Designing a minibinder against a chelicerate diamine acetyltransferase 2-like protein

The target is a diamine acetyltransferase 2-like protein from Chelicerata, possibly a single domain of it.

Target sequence: MSLFSIRPATKDDCKDIVRLMKEMAENERMPNGFKVDEKTLQKDGFGKRPFYYCFVAELNKEELSAGIVGYVLYFFTYSTWEGRSIYVQDLYVSPQYRRRGMGSALQKRTVQAGIENECSRVNFALLNRNTFSIEFYKKQGAIDLTETEGWNVFRLKKDDLFRLAEK

Starting binder sequence: SRDFSGMTLEEIFEELFDLALEAIREGDLDGLEEILDDWEEAYEEVERTGRADEVPDAKSELDDAEQVFDFMAGQ

Backbone model:
Amino acid sequence: MSLFSIRPATKDDCKDIVRLMKEMAENERMPNGFKVDEKTLQKDGFGKRPFYYCFVAELNKEELSAGIVGYVLYFFTYSTWEGRSIYVQDLYVSPQYRRRGMGSALQKRTVQAGIENECSRVNFALLNRNTFSIEFYKKQGAIDLTETEGWNVFRLKKDDLFRLAEK
Amino acid sequence: SRDFSGMTLEEIFEELFDLALEAIREGDLDGLEEILDDWEEAYEEVERTGRADEVPDAKSELDDAEQVFDFMAGQ
């Protein structure tokens, strides 16, 4: 018997997913920037046009009644050179359920979704200070595009969007 | 369990960090598990004694290393 299962998220999971997002933000020392709530997550992921996809790690009924304890949130991007890609935004497992293979299972399921959708690559970003993840993913063959190709990441905030679109 | 005799808190967590990084680079799952156990125990003592602000990164770095362990263990 497996301790957990990986499944697609449903609209009813959004309360638990937001709880996990808040945990992740606190663990990465960014607690004040989090603004997505349950209703926004429901609308954006489970409406007519989903803007993201999500798998959850769910404890089997024979475990404590904790429900979902991890998630991966991703969306599709497009490379004009290689076609469809997956961008992984979040991959998180609650600290008390780590060391049980849930992170690997979430990753494998996401890679499988990419293959099922004919994606050619997976993109993700890591905080510069997350030395352990950087080393692990480099060992897995990931390429640091900032270092090797000189890409920078830019953001325009909402007020800038309104200003730019008006004129 | 590791002997940290004569080390400051900062030195202890710097050592654990370096050991974890080396274990990840070598793919040493068993070694990393021992290091994470020692790290968790050391940090519980930090919390018990109210000294977390002396090592402000130690918890988040433990979280980072435990996430990596979870990927290594599932392969």
């Amino acid at each position: 018997m497996s301790l957990f299962s990986i499944r697609p998220a449903t609209k009813d999971d959004c309360k638990d997913i937001v709880r996990l997002m808040k945990e992740m933000a606190e663990n990465e020392r960014m607690p004040n920037g989090f603004k997505v709530d349950e209703k926004t997550l429901q609308k954006d992921g489970f409406g007519k046009r989903p803007f993201y996809y999500c798998f959850v790690a769910e404890l089997n009924k024979e475990e404590l009644s904790a429900g979902i304890v991890g998630y991966v949130l991703y969306f599709f991007t497009y490379s004009t050179w290689e076609g469809r890609s997956i961008y992984v935004q979040d991959l998180y497992v609650s600290p008390q359920y780590r060391r049980r293979g849930m992170g690997s299972a979430l990753q494998k399921r996401t890679v499988q979704a990419g293959i099922e959708n004919e994606c050619s690559r997976v993109n993700f970003a890591l905080l510069n200070r997350n030395t352990f993840s950087i080393e692990f993913y480099k060992k897995q063959g990931a390429i640091d595009l900032t270092e090797t190709e000189g890409w920078n990441v830019f953001r325009l905030k909402k007020d800038d969007l309104f200003r730019l679109a008006e004129k | 369990s590791r002997d940290f005799s004569g080390m400051t808190l900062e030195e202890i967590f710097e050592e654990l960090f370096d050991l974890a990084l080396e274990a990840i680079r070598e793919g040493d799952l068993d070694g990393l598990e021992e290091i994470l156990d020692d790290w968790e125990e050391a940090y519980e003592e930090v919390e018990r004694t109210g000294r977390a602000d002396e090592v402000p990164d130690a918890k988040s770095e433990l979280d980072d290393a435990e996430q990596v362990f979870d990927f290594m263990a599932g392969q």

Nothing here is measured experimentally: all structures and binding outcomes are computational predictions.

The first step makes the binder replacements E61->A + F69->Y, and the variant ranks about equally for predicted binding with the reference, meaning the best design so far. Binder position 61 only grazes the target's F132 with either side chain, and Y69 rests against the target's R99 as F69 does. With these contacts unchanged, the starting design stays the reference.

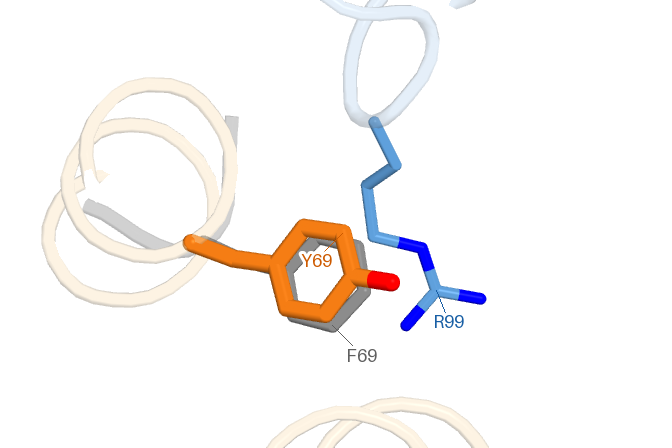
F69->Y beside the target's R99, with the old side chain gray, the new one orange and target residues blue. Only one of the repeated predictions is pictured each time, with dashes for its possible hydrogen bonds; the discussion ignores those that don't recur across predictions.

Carrying E40->D + V68->Y, the binder is predicted to bind much less readily. The shorter D40 loses the salt bridge to the target's R99, while Y68 keeps the target's F132 and F136 but loses S133. A large ring may fit poorly where valine sits, though either replacement could be responsible.

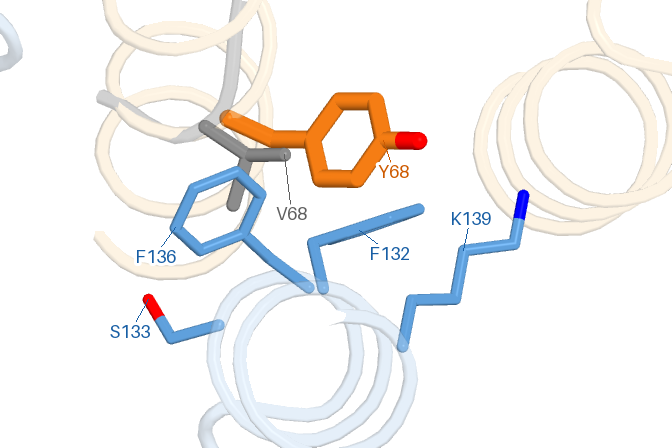
V68->Y with the target's F132, S133, F136 and K139.

With L21->R + L36->Q applied, predicted binding is greatly reduced. In the reference, L21 lies against the target's T131, F132 and E135, and L36 against its R99. The variant cannot be placed reliably on the target, so we can only infer that losing these nonpolar side chains is costly.

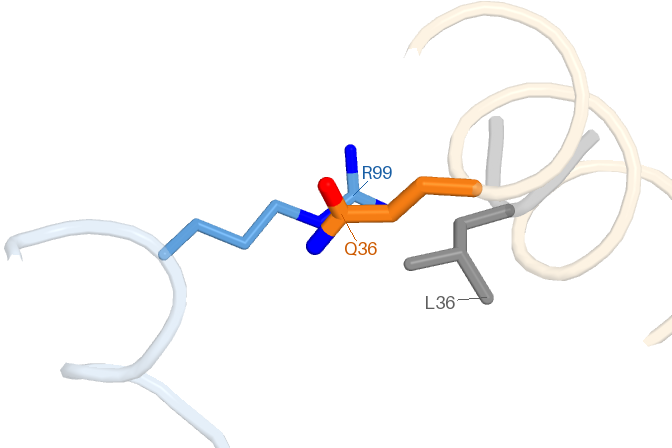
L36->Q near the target's R99, with the variant laid onto the earlier design's pose.

After L21->F + S60->Y, the binder shows a predicted gain in affinity, and this variant becomes the reference. F21 keeps leucine's three partners. Y60 lies against the target's N27 and R29, which serine hardly reaches, and an aromatic ring suits the flat end of an arginine. The binder's D64 also gains hydrogen bonds to the backbone of the target's T131 and F132.

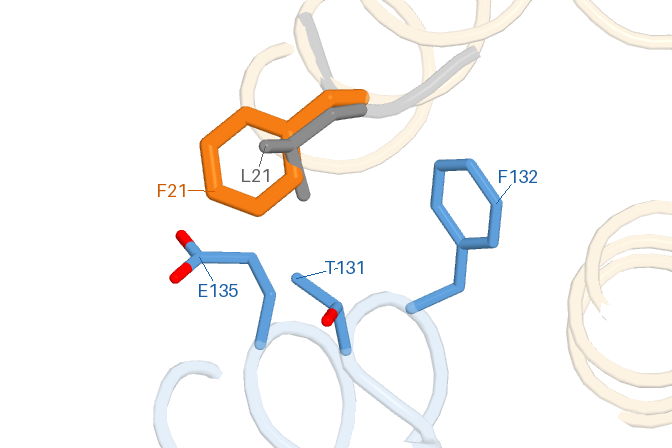
L21->F with the target's T131, F132 and E135.

In predicted binding, the F17->W + L36->H + D64->K + D70->N variant is severely impaired. W17 keeps the old contacts, but H36 only brushes the target's R99. The binder's D64 hydrogen-bonds to the target backbone from T131 to S133, and its D70 to the backbone from R99 to G103. Both stretches lead into helices, where exposed backbone NH groups welcome a negative charge. K64 gives up its network for a salt bridge to the target's E28, and N70 keeps only the bond to R99. These losses plausibly explain much of the drop.

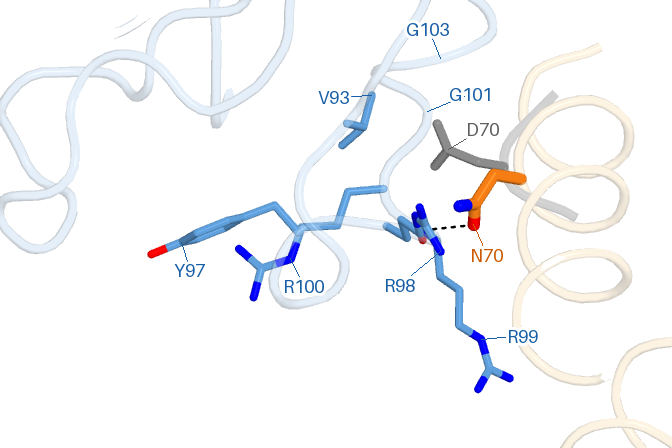
D70->N with the target's V93, Y97 to G101, and G103.

Compared with the reference, A20->N + D37->E + D63->P + F71->Y ranks far lower for predicted binding. No dependable arrangement emerges, so any explanation is tentative. Proline may distort the binder's third helix, and it removes a salt bridge to the target's R98. The replacements at 20 and 71 bring polar groups to sites facing the target's F132 and L91, and E37 lengthens an acid that pairs with its R99.

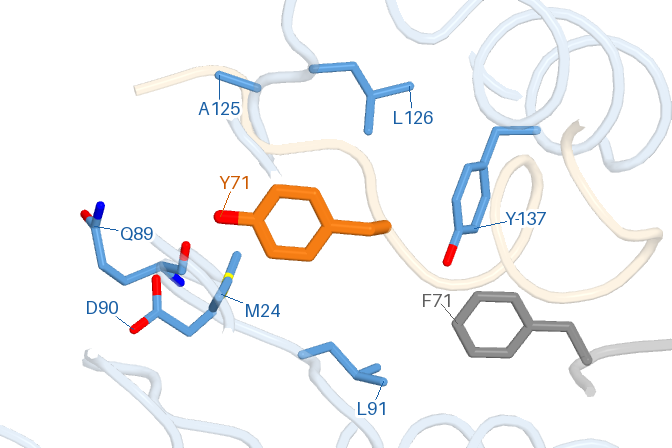
F71->Y near target residues including L91 and Y137, with the variant laid onto the earlier design's pose.

Given Y60->S + E61->A, the binder is expected to bind less readily. S60 loses the target's N27 and R29 and only skims R129, while position 61 remains marginal. Since A61 is also part of the neutral first step, the missing ring is the likelier cause.

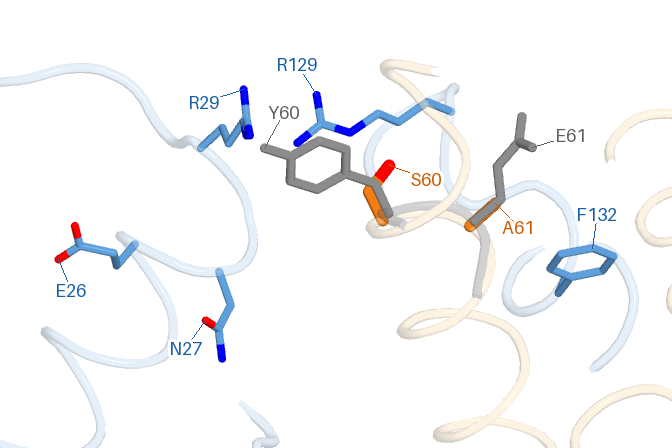
Y60->S + E61->A with the target's E26, N27, R29, R129 and F132.

With A20->R + D64->N + F69->W + F71->K, predicted binding falls sharply, and the variant finds no reliable placement. R20 and K71 would put charges against the target's F132 and its L91 and F136, respectively. N64 removes an acid, and W69 adds bulk beside the target's R99. Their separate effects cannot be told apart.

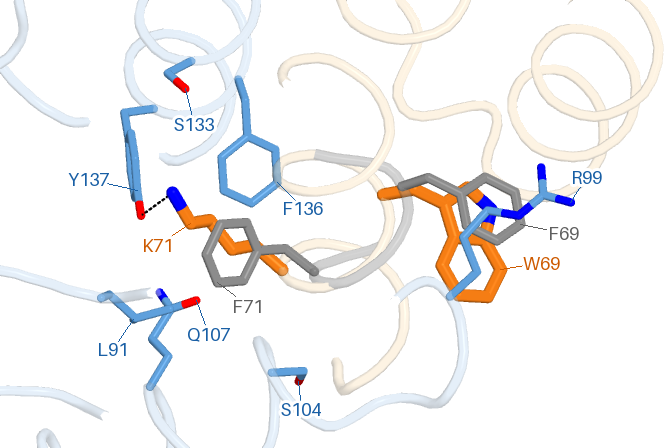
F71->K + F69->W with target residues including L91, R99 and F136.

After E61->Q + F71->L, modelled affinity rises, and both replacements pass into the reference. Q61 still has little contact with the target's F132. L71 keeps the target's G103 and F136 and trades L91 and S104 for Q107 and Y137, while the binder's D70 gains a backbone hydrogen bond with S104. The smaller leucine may let the helix settle better, although it is not tested alone.

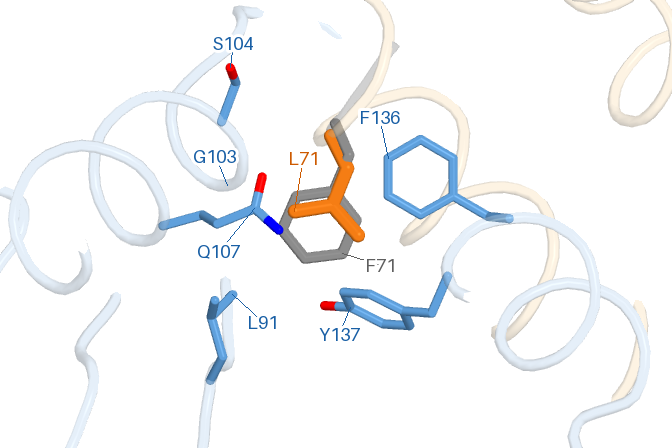
F71->L with the target's L91, G103, S104, Q107, F136 and Y137.

As for predicted binding, F21->L + D64->E + Q67->M + A73->I is improved and becomes the reference. L21 and E64 preserve their predecessors' contacts. M67 gives up a hydrogen bond to the target's E28 but adds Y92 and V93 to its contact with R98. Where alanine just reaches the target's G101, I73 covers R99 to G101 and bonds through its backbone to S104. The added nonpolar contact at 67 and 73 is a plausible source of the gain.

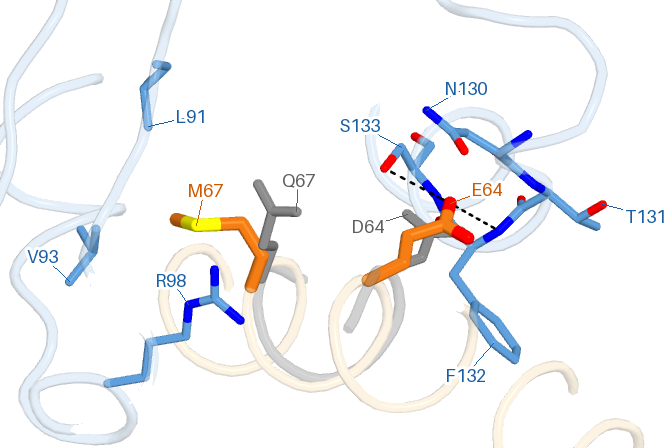
D64->E + Q67->M with the target's L91, V93, R98 and N130 to S133.

Against the reference, L21->R + W39->R + Y60->W + E66->D ranks far lower for predicted binding. Neither arginine keeps steady contact with the target, probably because a charge is a poor substitute for nonpolar packing around its F132. The binder shifts, with W60 meeting the target's F136 instead of R29, and D66 touching R98 instead of pairing with R99.

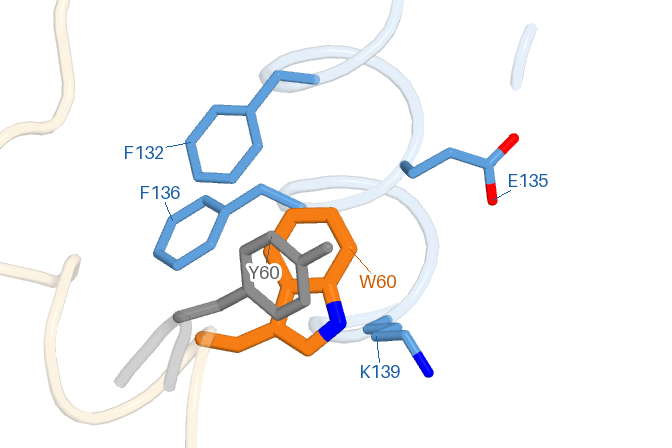
Y60->W with the target's F132, E135, F136 and K139, the old binder laid onto the new pose.

Bearing A20->G + L36->M + E64->D + E66->S, the binder is predicted to bind about as before, so the reference stands. G20 loses most of its contact with the target's F132, M36 still lies against R99, and D64 keeps the whole hydrogen-bond network, suggesting that either acid serves. S66 trades the R99 salt bridge for a hydrogen bond to R98, while the binder's E33 picks up R99.

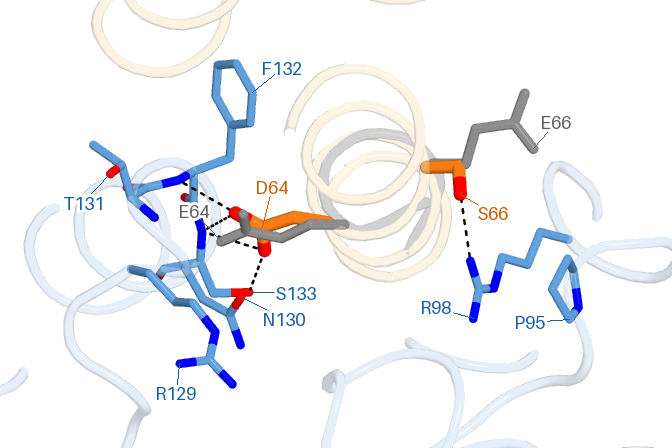
E64->D + E66->S with the target's P95, R98 and R129 to S133.

With F17->I + E64->K in place, predicted binding is reduced. I17 keeps the target's F132 but loses T131. K64 again pairs with the target's E28 and abandons the hydrogen bonds from T131 to S133, and the new salt bridge seems not to make up the loss.

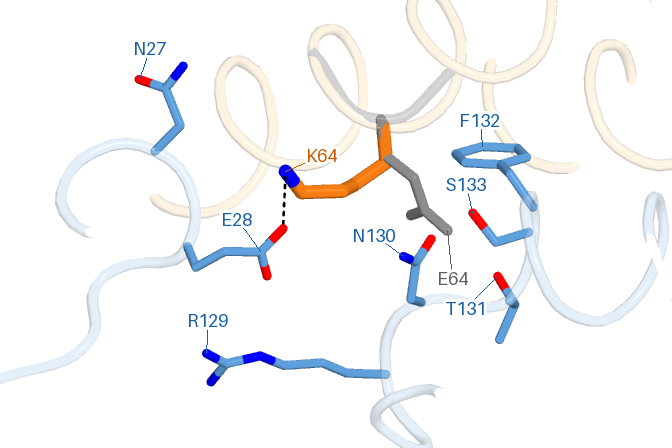
E64->K with the target's N27, E28 and R129 to S133.

After F17->H + Y60->F, the binder shows rough parity in predicted affinity, and the reference is kept. H17 stays against the target's F132 and hydrogen-bonds to T131. F60 lies against the target's N27 and R29, which suggests that the ring matters more than tyrosine's hydroxyl.

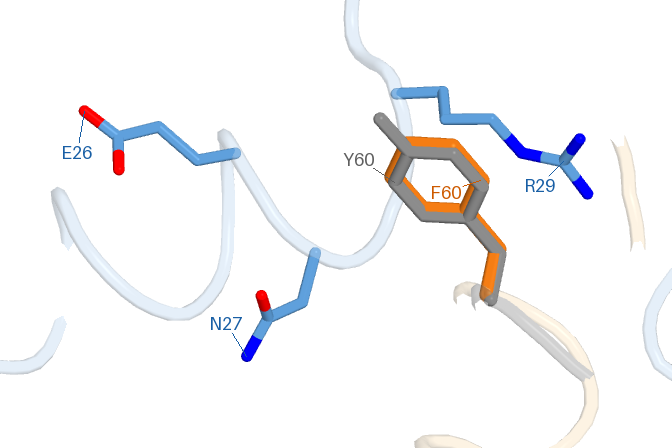
Y60->F with the target's E26, N27 and R29.

In modelled binding, the E66->K + D70->E variant is impaired. E70 retains the backbone bonds, but K66 loses the salt bridge to the target's R99, and the binder's D63 loses its own to R98. Serine is tolerated at 66, so a positive charge near two arginines is a better suspect than the missing acid. The longer E70 may also contribute.

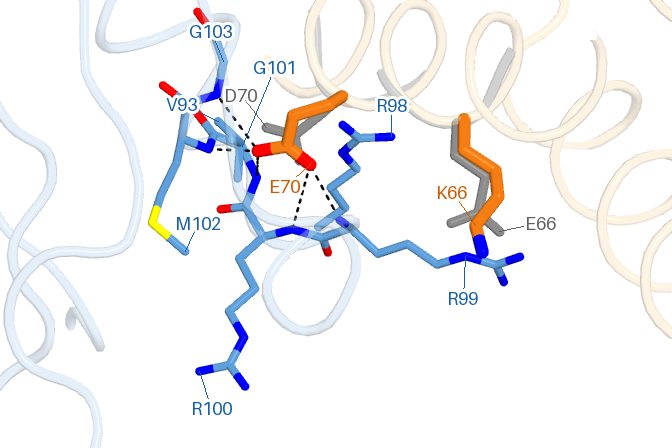
D70->E + E66->K with the target's V93 and R98 to G103.

Next to the reference, D70->R + I73->H ranks far lower for predicted binding. R70 touches the target's V93 and R98 but makes none of aspartate's hydrogen bonds, as one would expect of a donor facing backbone NH groups. H73 has no lasting contact, so both holds on this target loop are largely lost.

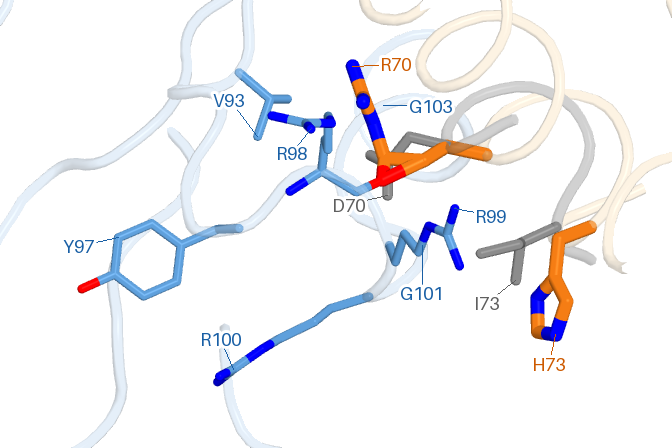
D70->R + I73->H with the target's V93, Y97 to G101, and G103.

With E64->N + M67->W, the binder is expected to bind less readily. Neutral N64 keeps most of the network but loses the bond to the target's T131. W67 adds the target's L91 and G103, yet the binder's D63 loses its salt bridge to R98. The missing charge or the added bulk may outweigh the wider contact.

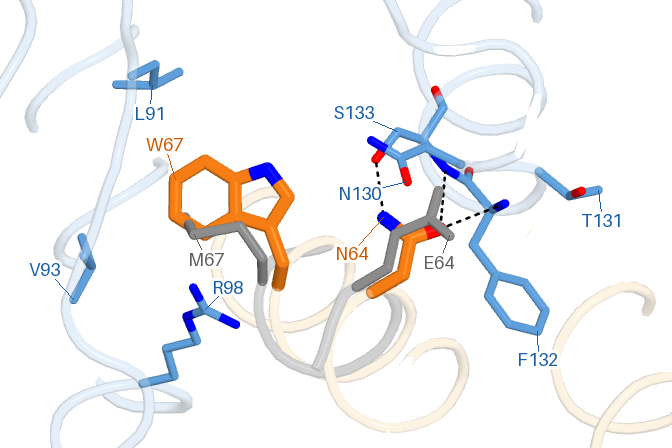
E64->N + M67->W with the target's L91, V93, R98 and N130 to S133.

With L21->V + D37->Y + E40->D + E66->W applied, predicted binding is about maintained, and the reference stays. V21 keeps the target's F132 and E135. Y37 and W66 give up salt bridges to the target's R99, although W66 lies against R98 and R99. This time D40 keeps its bridge, which hints that V68->Y is the more damaging half of the second step.

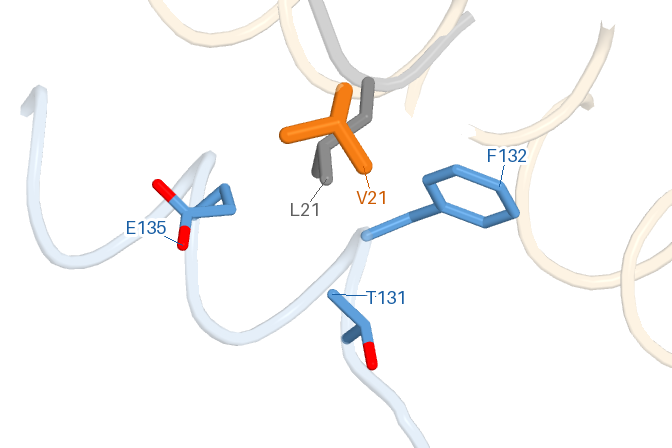
L21->V with the target's T131, F132 and E135.

The best design comes from the tenth step and carries S60->Y + E61->Q + D64->E + Q67->M + F71->L + A73->I. Its predicted binding is far better than that of the start, and its interface is modelled with confidence.

Final binder sequence: SRDFSGMTLEEIFEELFDLALEAIREGDLDGLEEILDDWEEAYEEVERTGRADEVPDAKYQLDEAEMVFDLMIGQ

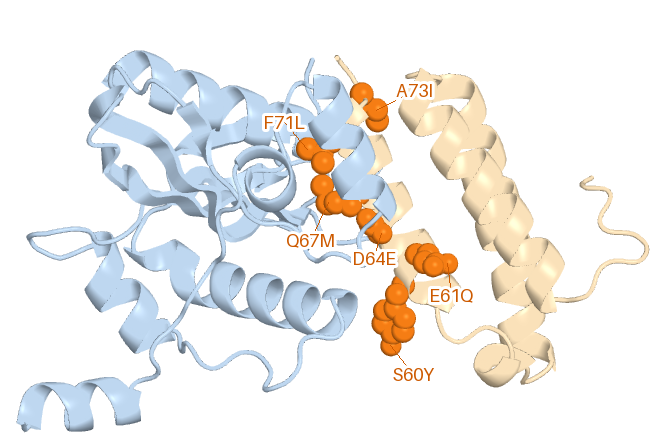
The final complex, with the target pale blue, the binder pale orange and side chains that differ from the start as orange spheres.

The predictions favor two acidic anchors on the binder: aspartate at 70 for the target backbone from R99 to G103, and aspartate or glutamate at 64 for T131 to S133. Around the target's F132 and F136, they favor mostly nonpolar side chains at binder positions 17, 21, 24, 39, 68 and 72, with a small residue at 20. They also favor tyrosine or phenylalanine at 60 against the target's R29, methionine at 67 against Y92 and V93, leucine at 71 by L91 and F136, and isoleucine at 73 along the loop. Binder acids at 37, 40, 63 and 66 complement the target's R98 and R99, though several seem replaceable.

Most replacements are tested in groups, so the cautions are inferences. The predictions argue against positive charge at binder positions 20, 21, 39, 64, 66, 70 and 71, neutral amides in place of the two anchors, proline at 63, and a bulky ring at 68.